The target was a GAF domain-containing protein from Pseudomonadota: MQLIEAQRQLLLGDGLLTVNHVLWPDAAGAPEAIELQRIWSSRPAEYPVAGRKRKTLTPWTRQLLLDSEIFIGEGQAALQQVFDDHRLILSMGLQSVLNVPLVRADGRCFATFNVLGTVAQWSVLDKLRIELLAALARPFVARHVEG

The starting design was a 79-residue minibinder: LDFSEIDKFADETFDSEDLKEAIKKFYRGFALKVKRLHPDFGPAFHQEELDVFMEGLVRFKKAGISESDILQVVEELSK

This is the structural model for those sequences.
């Protein structure tokens, strides 16, 4: 993960990288809640590696975790609508987020690769950079959560 | 490691010869690094990684992202 973060800093500049493990309940069917655990952070003072946190279904969790679709939040208003910690995010000079779901071959999300940046809007190149960095990180994240 | 599948995918999916070569070079460097750092990964794991990578590139193409933009980022990450 440190090599992935070094490339993120080189290509994107100041920001935040976190990785969350997605823990699915054992019950069959659609879950009422999903557990998340931060397992890696580029800013551990503000965003430490943490214990499991239970998340209820929202439009954000449904898009990212159930539908396995990238979430893009650009600007203060977008972050305020979605993230309870938006004040901390903004105090760090961060104005944008891109959440990439890491999926298994069967399409189930097992982790999220989360990049926050100082820009208010992601360029096309920024989005490509983040998605390819997530692809490079995937095997190392997958091994970490297995072992 | 067998690279015939990614080579065929790149040739069939993209038009730019520079992009085809960049994808092939990028994936070889990536796959060899994964094998070096995690020699216990078996063929099924490497196949899953390849499948996910190829699906990502198809998604970029379907979204209408230009081959020149894809090439630029692949080259940046190959350094």
């Amino acid at each position: 993960m440190q090599l992935i973060e070094a490339q993120r800093q080189l290509l994107l500049g100041d920001g935040l990288l976190t990785v969350n493990h997605v823990l699915w309940p054992d019950a069959a069917g659609a879950p009422e809640a999903i557990e998340l655990q931060r397992i890696w952070s580029s800013r551990p003072a503000e965003y430490p590696v943490a214990g499991r946190k239970r998340k209820t279904l929202t439009p954000w969790t449904r898009q990212l975790l159930l539908d396995s679709e990238i979430f893009i939040g650009e600007g203060q208003a977008a972050l305020q609508q979605v993230f309870d910690d938006h004040r901390l995010i903004l105090s760090m000079g961060l104005q944008s987020v891109l959440n990439v779901p890491l999926v298994r071959a069967d399409g189930r999300c097992f982790a999220t690769f989360n990049v926050l940046g100082t820009v208010a809007q992601w360029s096309v190149l920024d989005k490509l950079r983040i998605e390819l960095l997530a692809a490079l990180a995937r095997p190392f994240v997958a091994r970490h959560v297995e072992g | 490691l067998d690279f015939s599948e990614i080579d065929k995918f790149a040739d069939e999916t993209f038009d730019s010869e520079d992009l085809k070569e960049a994808i092939k070079k990028f994936y070889r460097g990536f796959a060899l690094k994964v094998k070096r750092l995690h020699p216990d990964f078996g063929p099924a794991f490497h196949q899953e990684e390849l499948d996910v990578f190829m699906e990502g590139l198809v998604r970029f193409k379907k979204a209408g992202i230009s081959e020149s933009d894809i090439l630029q980022v692949v080259e940046e990450l190959s350094k």

The site lay on the target's helices. Its core was a hydrophobic strip running from L125 and L128 through L132 and L136 to P139 and F140, with L3, I4, Q7 and L11 alongside and the charged R129, E131, R138 and R143 at its edges. The binder faced it with its second, third and fourth helices and the loops between them. All structures and outcomes described here were computed, and none was tested in the laboratory.

The first candidate carried E48R, and with this swap the binder's predicted hold on the target loosened. In the third helix, E48 had formed a salt bridge with target R138 and a hydrogen bond to the backbone of target A105. With arginine there, the binder could not be placed reliably. A positive charge probably sat poorly beside the target's arginine, and the starting design was kept.

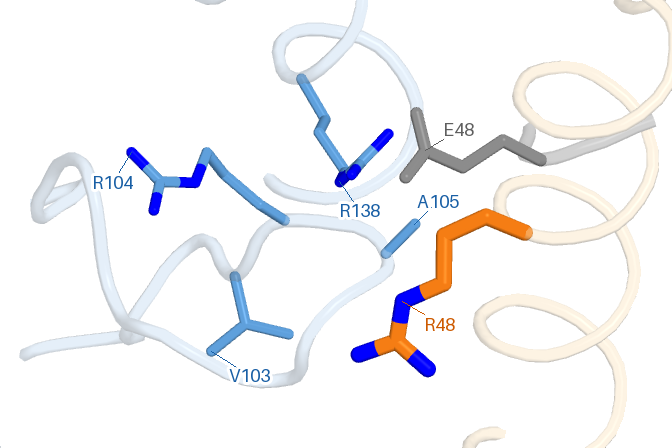
E48R is shown with target V103, R104, A105 and R138, with the old side chain in gray, the new one in orange and target residues in blue. Here and below, any dashes link polar atoms that lie close in one sampled model; the discussion ignores those that don't recur across predictions.

Upon V73M, the modelled complex formed about as readily as before. In the fourth helix, V73 had touched target L128, R129 and L132, whereas methionine reached only R129 and L132. The binder also shifted, gaining contacts with target L3 and F140 while giving up others with L136 and P139. These changes may have offset one another, and the swap was not kept.

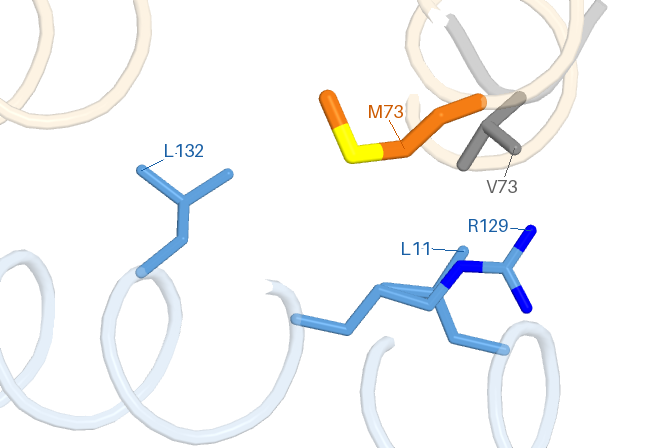
V73M is shown with target L11, R129 and L132, with the old binder laid onto the new pose.

E49L, placed in the starting design, seemed highly favorable to predicted binding. The third-helix glutamate had lain against target R138 and P139, forming a salt bridge with the arginine. Leucine instead met target F140, and the binder moved so that its V34 and F45 also reached that ring and its L37 met target L3. Removing a charge next to the hydrophobic strip likely allowed a better nonpolar fit, worth more than the salt bridge. This candidate became the best design so far.

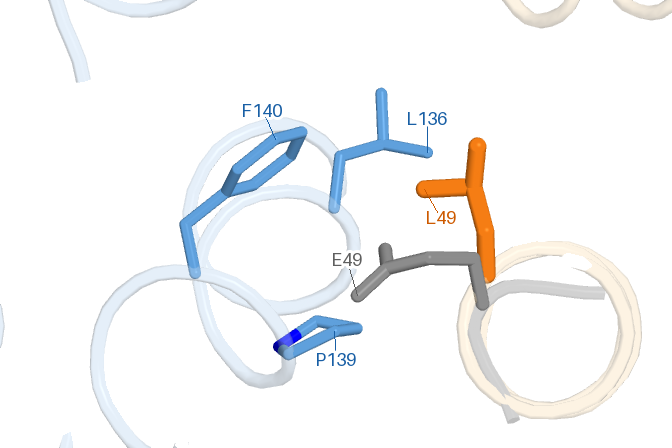
E49L is shown with target L136, P139 and F140, with the old binder laid onto the new pose.

With F53I/V73L added to that design, the predicted hold loosened greatly. Binder F53 had rested on target L132 and L136, and binder V73 on target L128 and R129, but the candidate had no dependable placement. Both swaps preserved hydrophobic character, which suggested a problem of shape, although neither could be blamed alone.

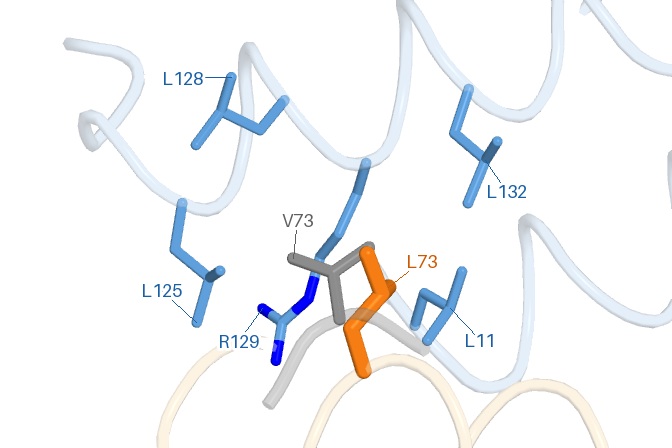
V73L is shown with target L11, L125, L128, R129 and L132.

Upon F30V, the complex was predicted to form far less readily. F30, in the binder's second helix, had touched target I4, and with valine no clear binding arrangement emerged. A short, branched side chain cannot fill the space of an aromatic ring, so the swap may have left a gap at the interface or within the binder itself.

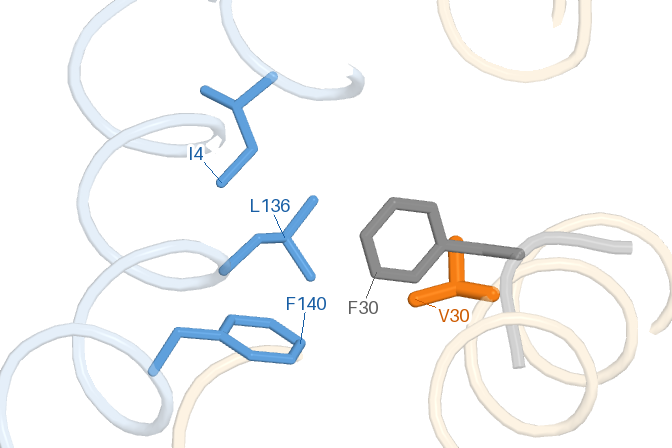
F30V is shown with target I4, L136 and F140.

F53Y/F60Y appeared inconsequential for computed binding and was not carried forward. Both positions lay in the third helix. Y53 kept target L136 but lost L132, while Y60 stayed on target L128 and L132, lost E131 and formed a hydrogen bond to the L128 backbone. Retaining the rings probably preserved enough packing, and the extra hydrogen bond brought no evident net gain.

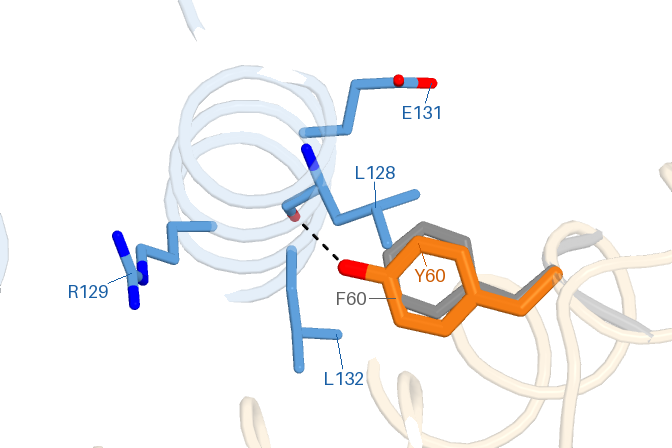
F60Y is shown with target L128, R129, E131 and L132.

With D69M present, the expected hold stayed about the same. This fourth-helix position exchanged contact with target L125 for contact with L128. Nearby, binder E76 lost its salt bridge with target R129 but still touched it, and binder Q72 gained a backbone hydrogen bond with that arginine. The trade seemed even, and aspartate was retained.

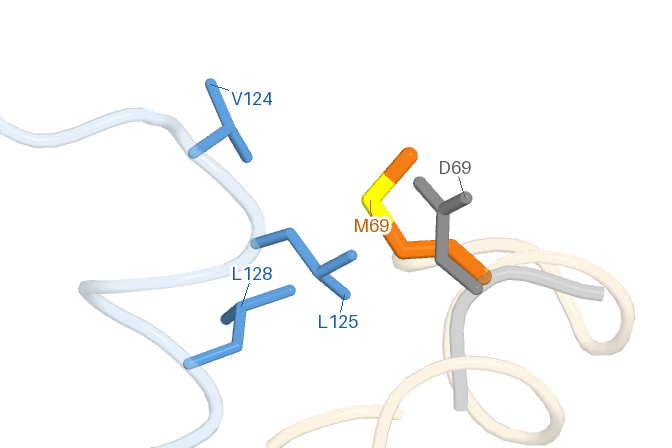
D69M is shown with target V124, L125 and L128.

Upon F60V/Q72M, the modelled complex formed much less readily. Binder F60 had spanned target L128, E131 and L132, but valine reached only L128. Binder F53 also lost target L132, and binder L77 lost target Q7. Position 72 merely grazed the target before and after, making the missing ring the likelier cause, though the swaps were not tested separately.

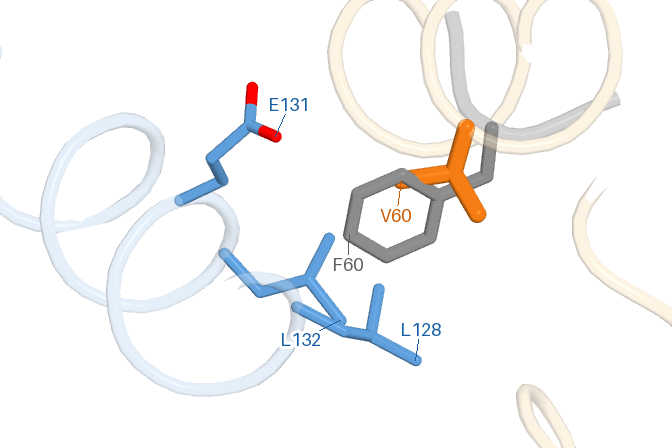
F60V is shown with target L128, E131 and L132.

L77K, placed in the best design so far, seemed to make little difference to predicted binding and was left out. Near the end of the fourth helix, leucine had contacted target Q7, L11 and L132. Lysine gave these up and brought its positive charge close to target R129. That local chemistry did not explain the neutral result, though new contacts from binder F30, V34 and F41 may have compensated.

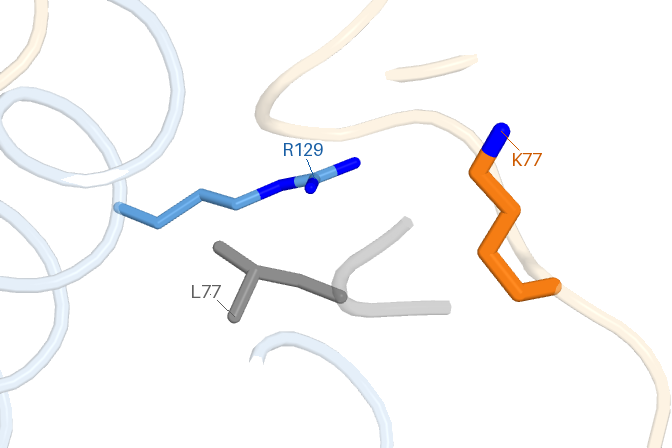
L77K is shown with target R129, with the old binder laid onto the new pose.

With F26Y in place, the computed hold was essentially unchanged. The second-helix ring stayed on target L136, and its new hydroxyl formed a hydrogen bond with target Q7. Meanwhile, binder L77 lost its backbone hydrogen bond to Q7, so the glutamine may simply have changed partners. Phenylalanine was kept.

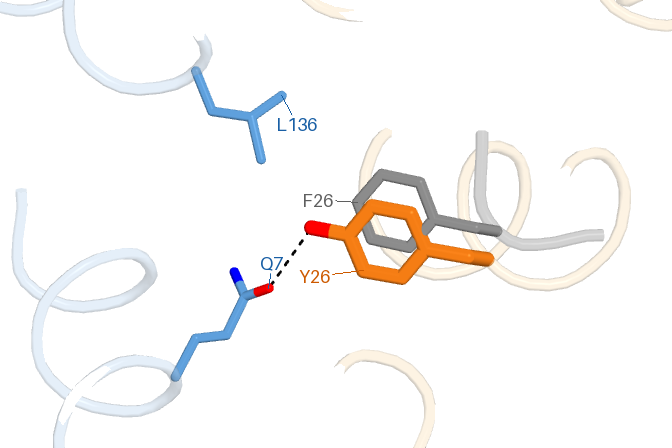
F26Y is shown with target Q7 and L136.

Upon V52S, the complex was predicted to form more readily. The third-helix valine had leaned on target A135, R138 and P139. Serine formed hydrogen bonds to R138 and the backbone of A135, while binder L49 gained target L136 and P139 and binder F30 gained L136. A small hydroxyl-bearing residue apparently suited this polar edge and may have let its neighbors settle closer. The best design so far now carried E49L/V52S.

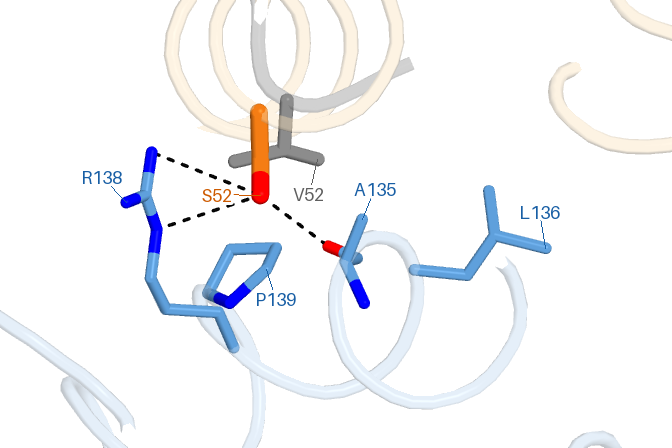
V52S is shown with target A135, L136, R138 and P139.

E48W/F60Y, added to that design, seemed neutral for modelled binding. Binder E48, by now paired with target R143, gave way to a tryptophan resting on target P139, and binder D40 took up a salt bridge with R143. Y60 again formed a hydrogen bond to the backbone of target L128. The glutamate's salt bridge thus looked replaceable, but neither swap was kept.

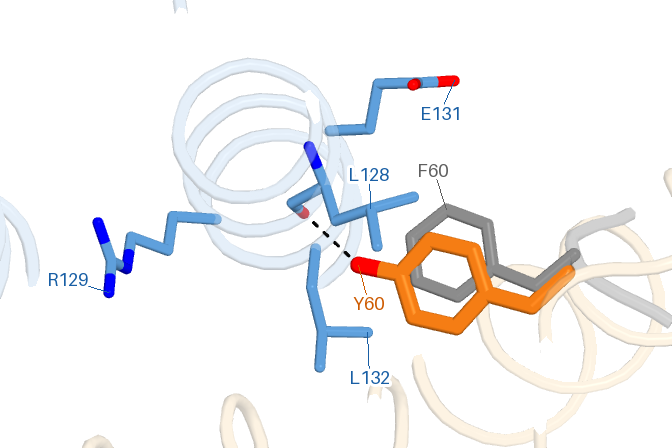
F60Y, here made alongside E48W, is shown with target L128, R129, E131 and L132.

When S52V/F60L was present, the predicted hold weakened sharply. Restoring valine removed the serine's hydrogen bonds, and binder L49 lost target L136 and P139. Leucine at position 60 only brushed target L128, and binder L57 lost target L132. Undoing the earlier gain probably explained part of the decline, and its size suggested a further cost from losing the aromatic ring.

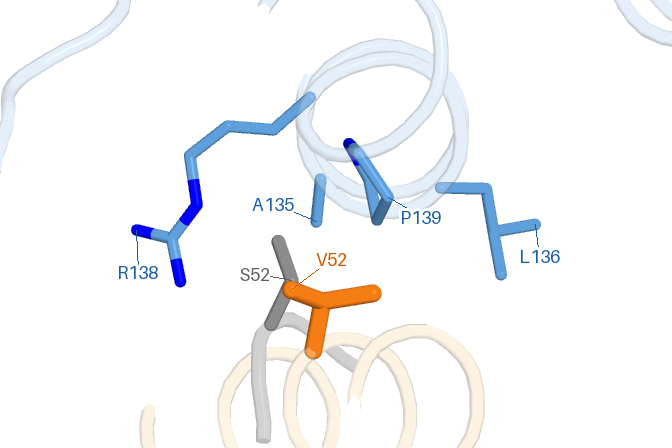
S52V is shown with target A135, L136, R138 and P139.

Upon F45M, the computed complex formed less readily. In the third helix, methionine touched the same target residues as phenylalanine had, namely P139, F140 and R143, while binder F41 replaced H38 against F140. The contacts alone did not account for the loss. A flat, rigid ring may have fitted this surface better than a flexible chain.

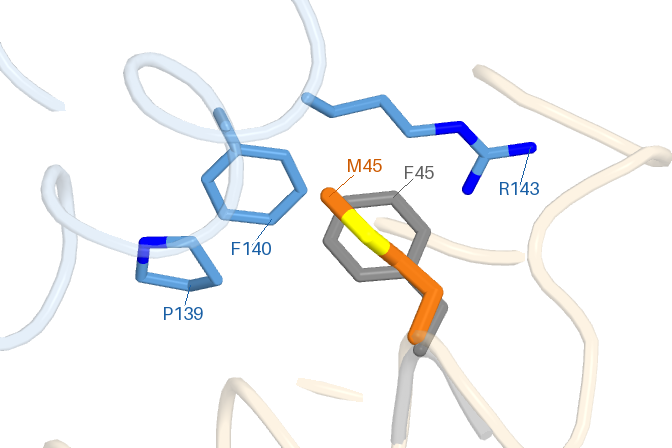
F45M is shown with target P139, F140 and R143.

E48D/F60W appeared to leave predicted binding where it was, and it was not adopted. The shorter aspartate preserved the salt bridge with target R143. Tryptophan covered target L128, E131 and L132 and added a hydrogen bond to E131, although binder L57 lost L132. Position 60 seemed able to accommodate a larger ring without clear benefit.

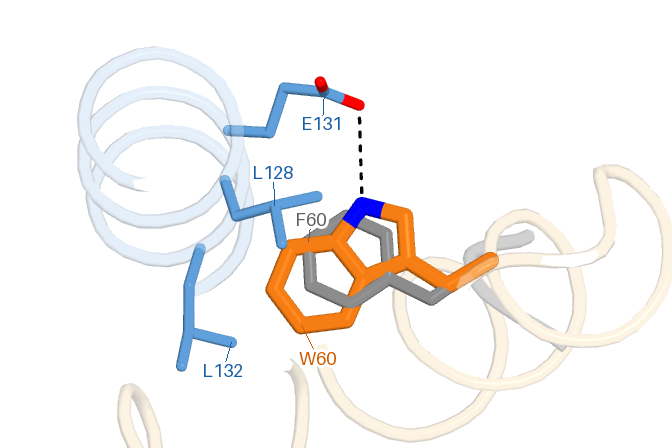
F60W is shown with target L128, E131 and L132.

With E48A/K79Q present, the binder's predicted hold tightened, and both swaps were kept. Alanine gave up the salt bridge with target R143 and scarcely reached P139. In the binder's nearby loop, D40 paired with R143 instead, and F41 settled against target F140 and R143. At the binder's end, K79 had made no lasting contact, and glutamine only skimmed target Q7. The loop contacts may have helped, but they had also appeared with E48W/F60Y without a gain, so the cause and each swap's share remained uncertain.

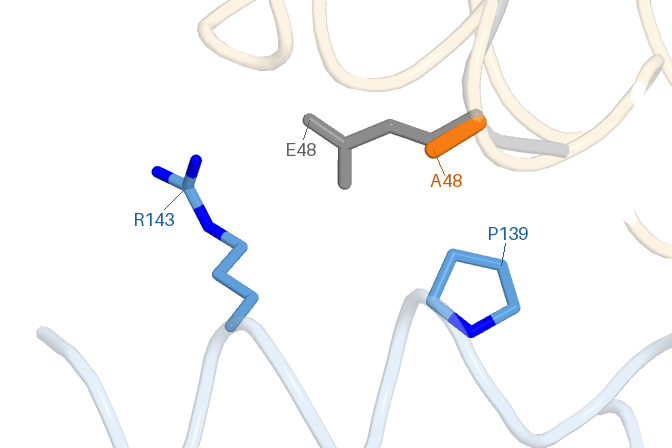
E48A is shown with target P139 and R143.

The best design overall carried E48A/E49L/V52S/K79Q and was predicted to bind far better than the start, with a confidently modelled interface: LDFSEIDKFADETFDSEDLKEAIKKFYRGFALKVKRLHPDFGPAFHQALLDSFMEGLVRFKKAGISESDILQVVEELSQ

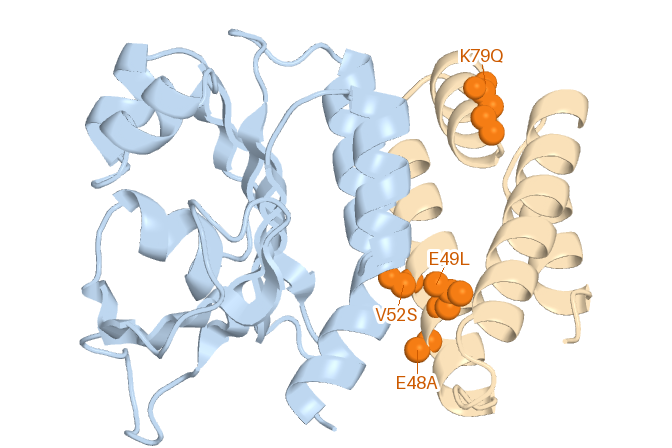
The final complex is shown with the target in pale blue, the binder in pale orange and the side chains that differ from the start as orange spheres.

Taken together, the predictions favored a binder that covered the target's hydrophobic strip with well-fitted nonpolar side chains. At one end, this meant leucine at binder position 49 and phenylalanines at 30 and 45, gathered around target L136, P139 and F140. Toward the other, it meant an aromatic ring at binder position 60 over target L128 and L132, with tyrosine and tryptophan tolerated in the pairs tried. Binder F53 and V73 filled out this surface. Polar groups were favored at the edges, especially a serine at binder position 52 to bond with target A135 and R138, and the final model also paired binder D40, E55 and E76 with target R143, R138 and R129, respectively. Binder position 48 needed no charge, and alanine served well there in combination with K79Q.

The predictions disfavored arginine at binder position 48, glutamate at 49, the F53I/V73L pair, and every candidate that replaced the ring at 30, 45 or 60 with a nonaromatic side chain. Adding hydrogen bonds to rings that already packed against the target brought no computed advantage.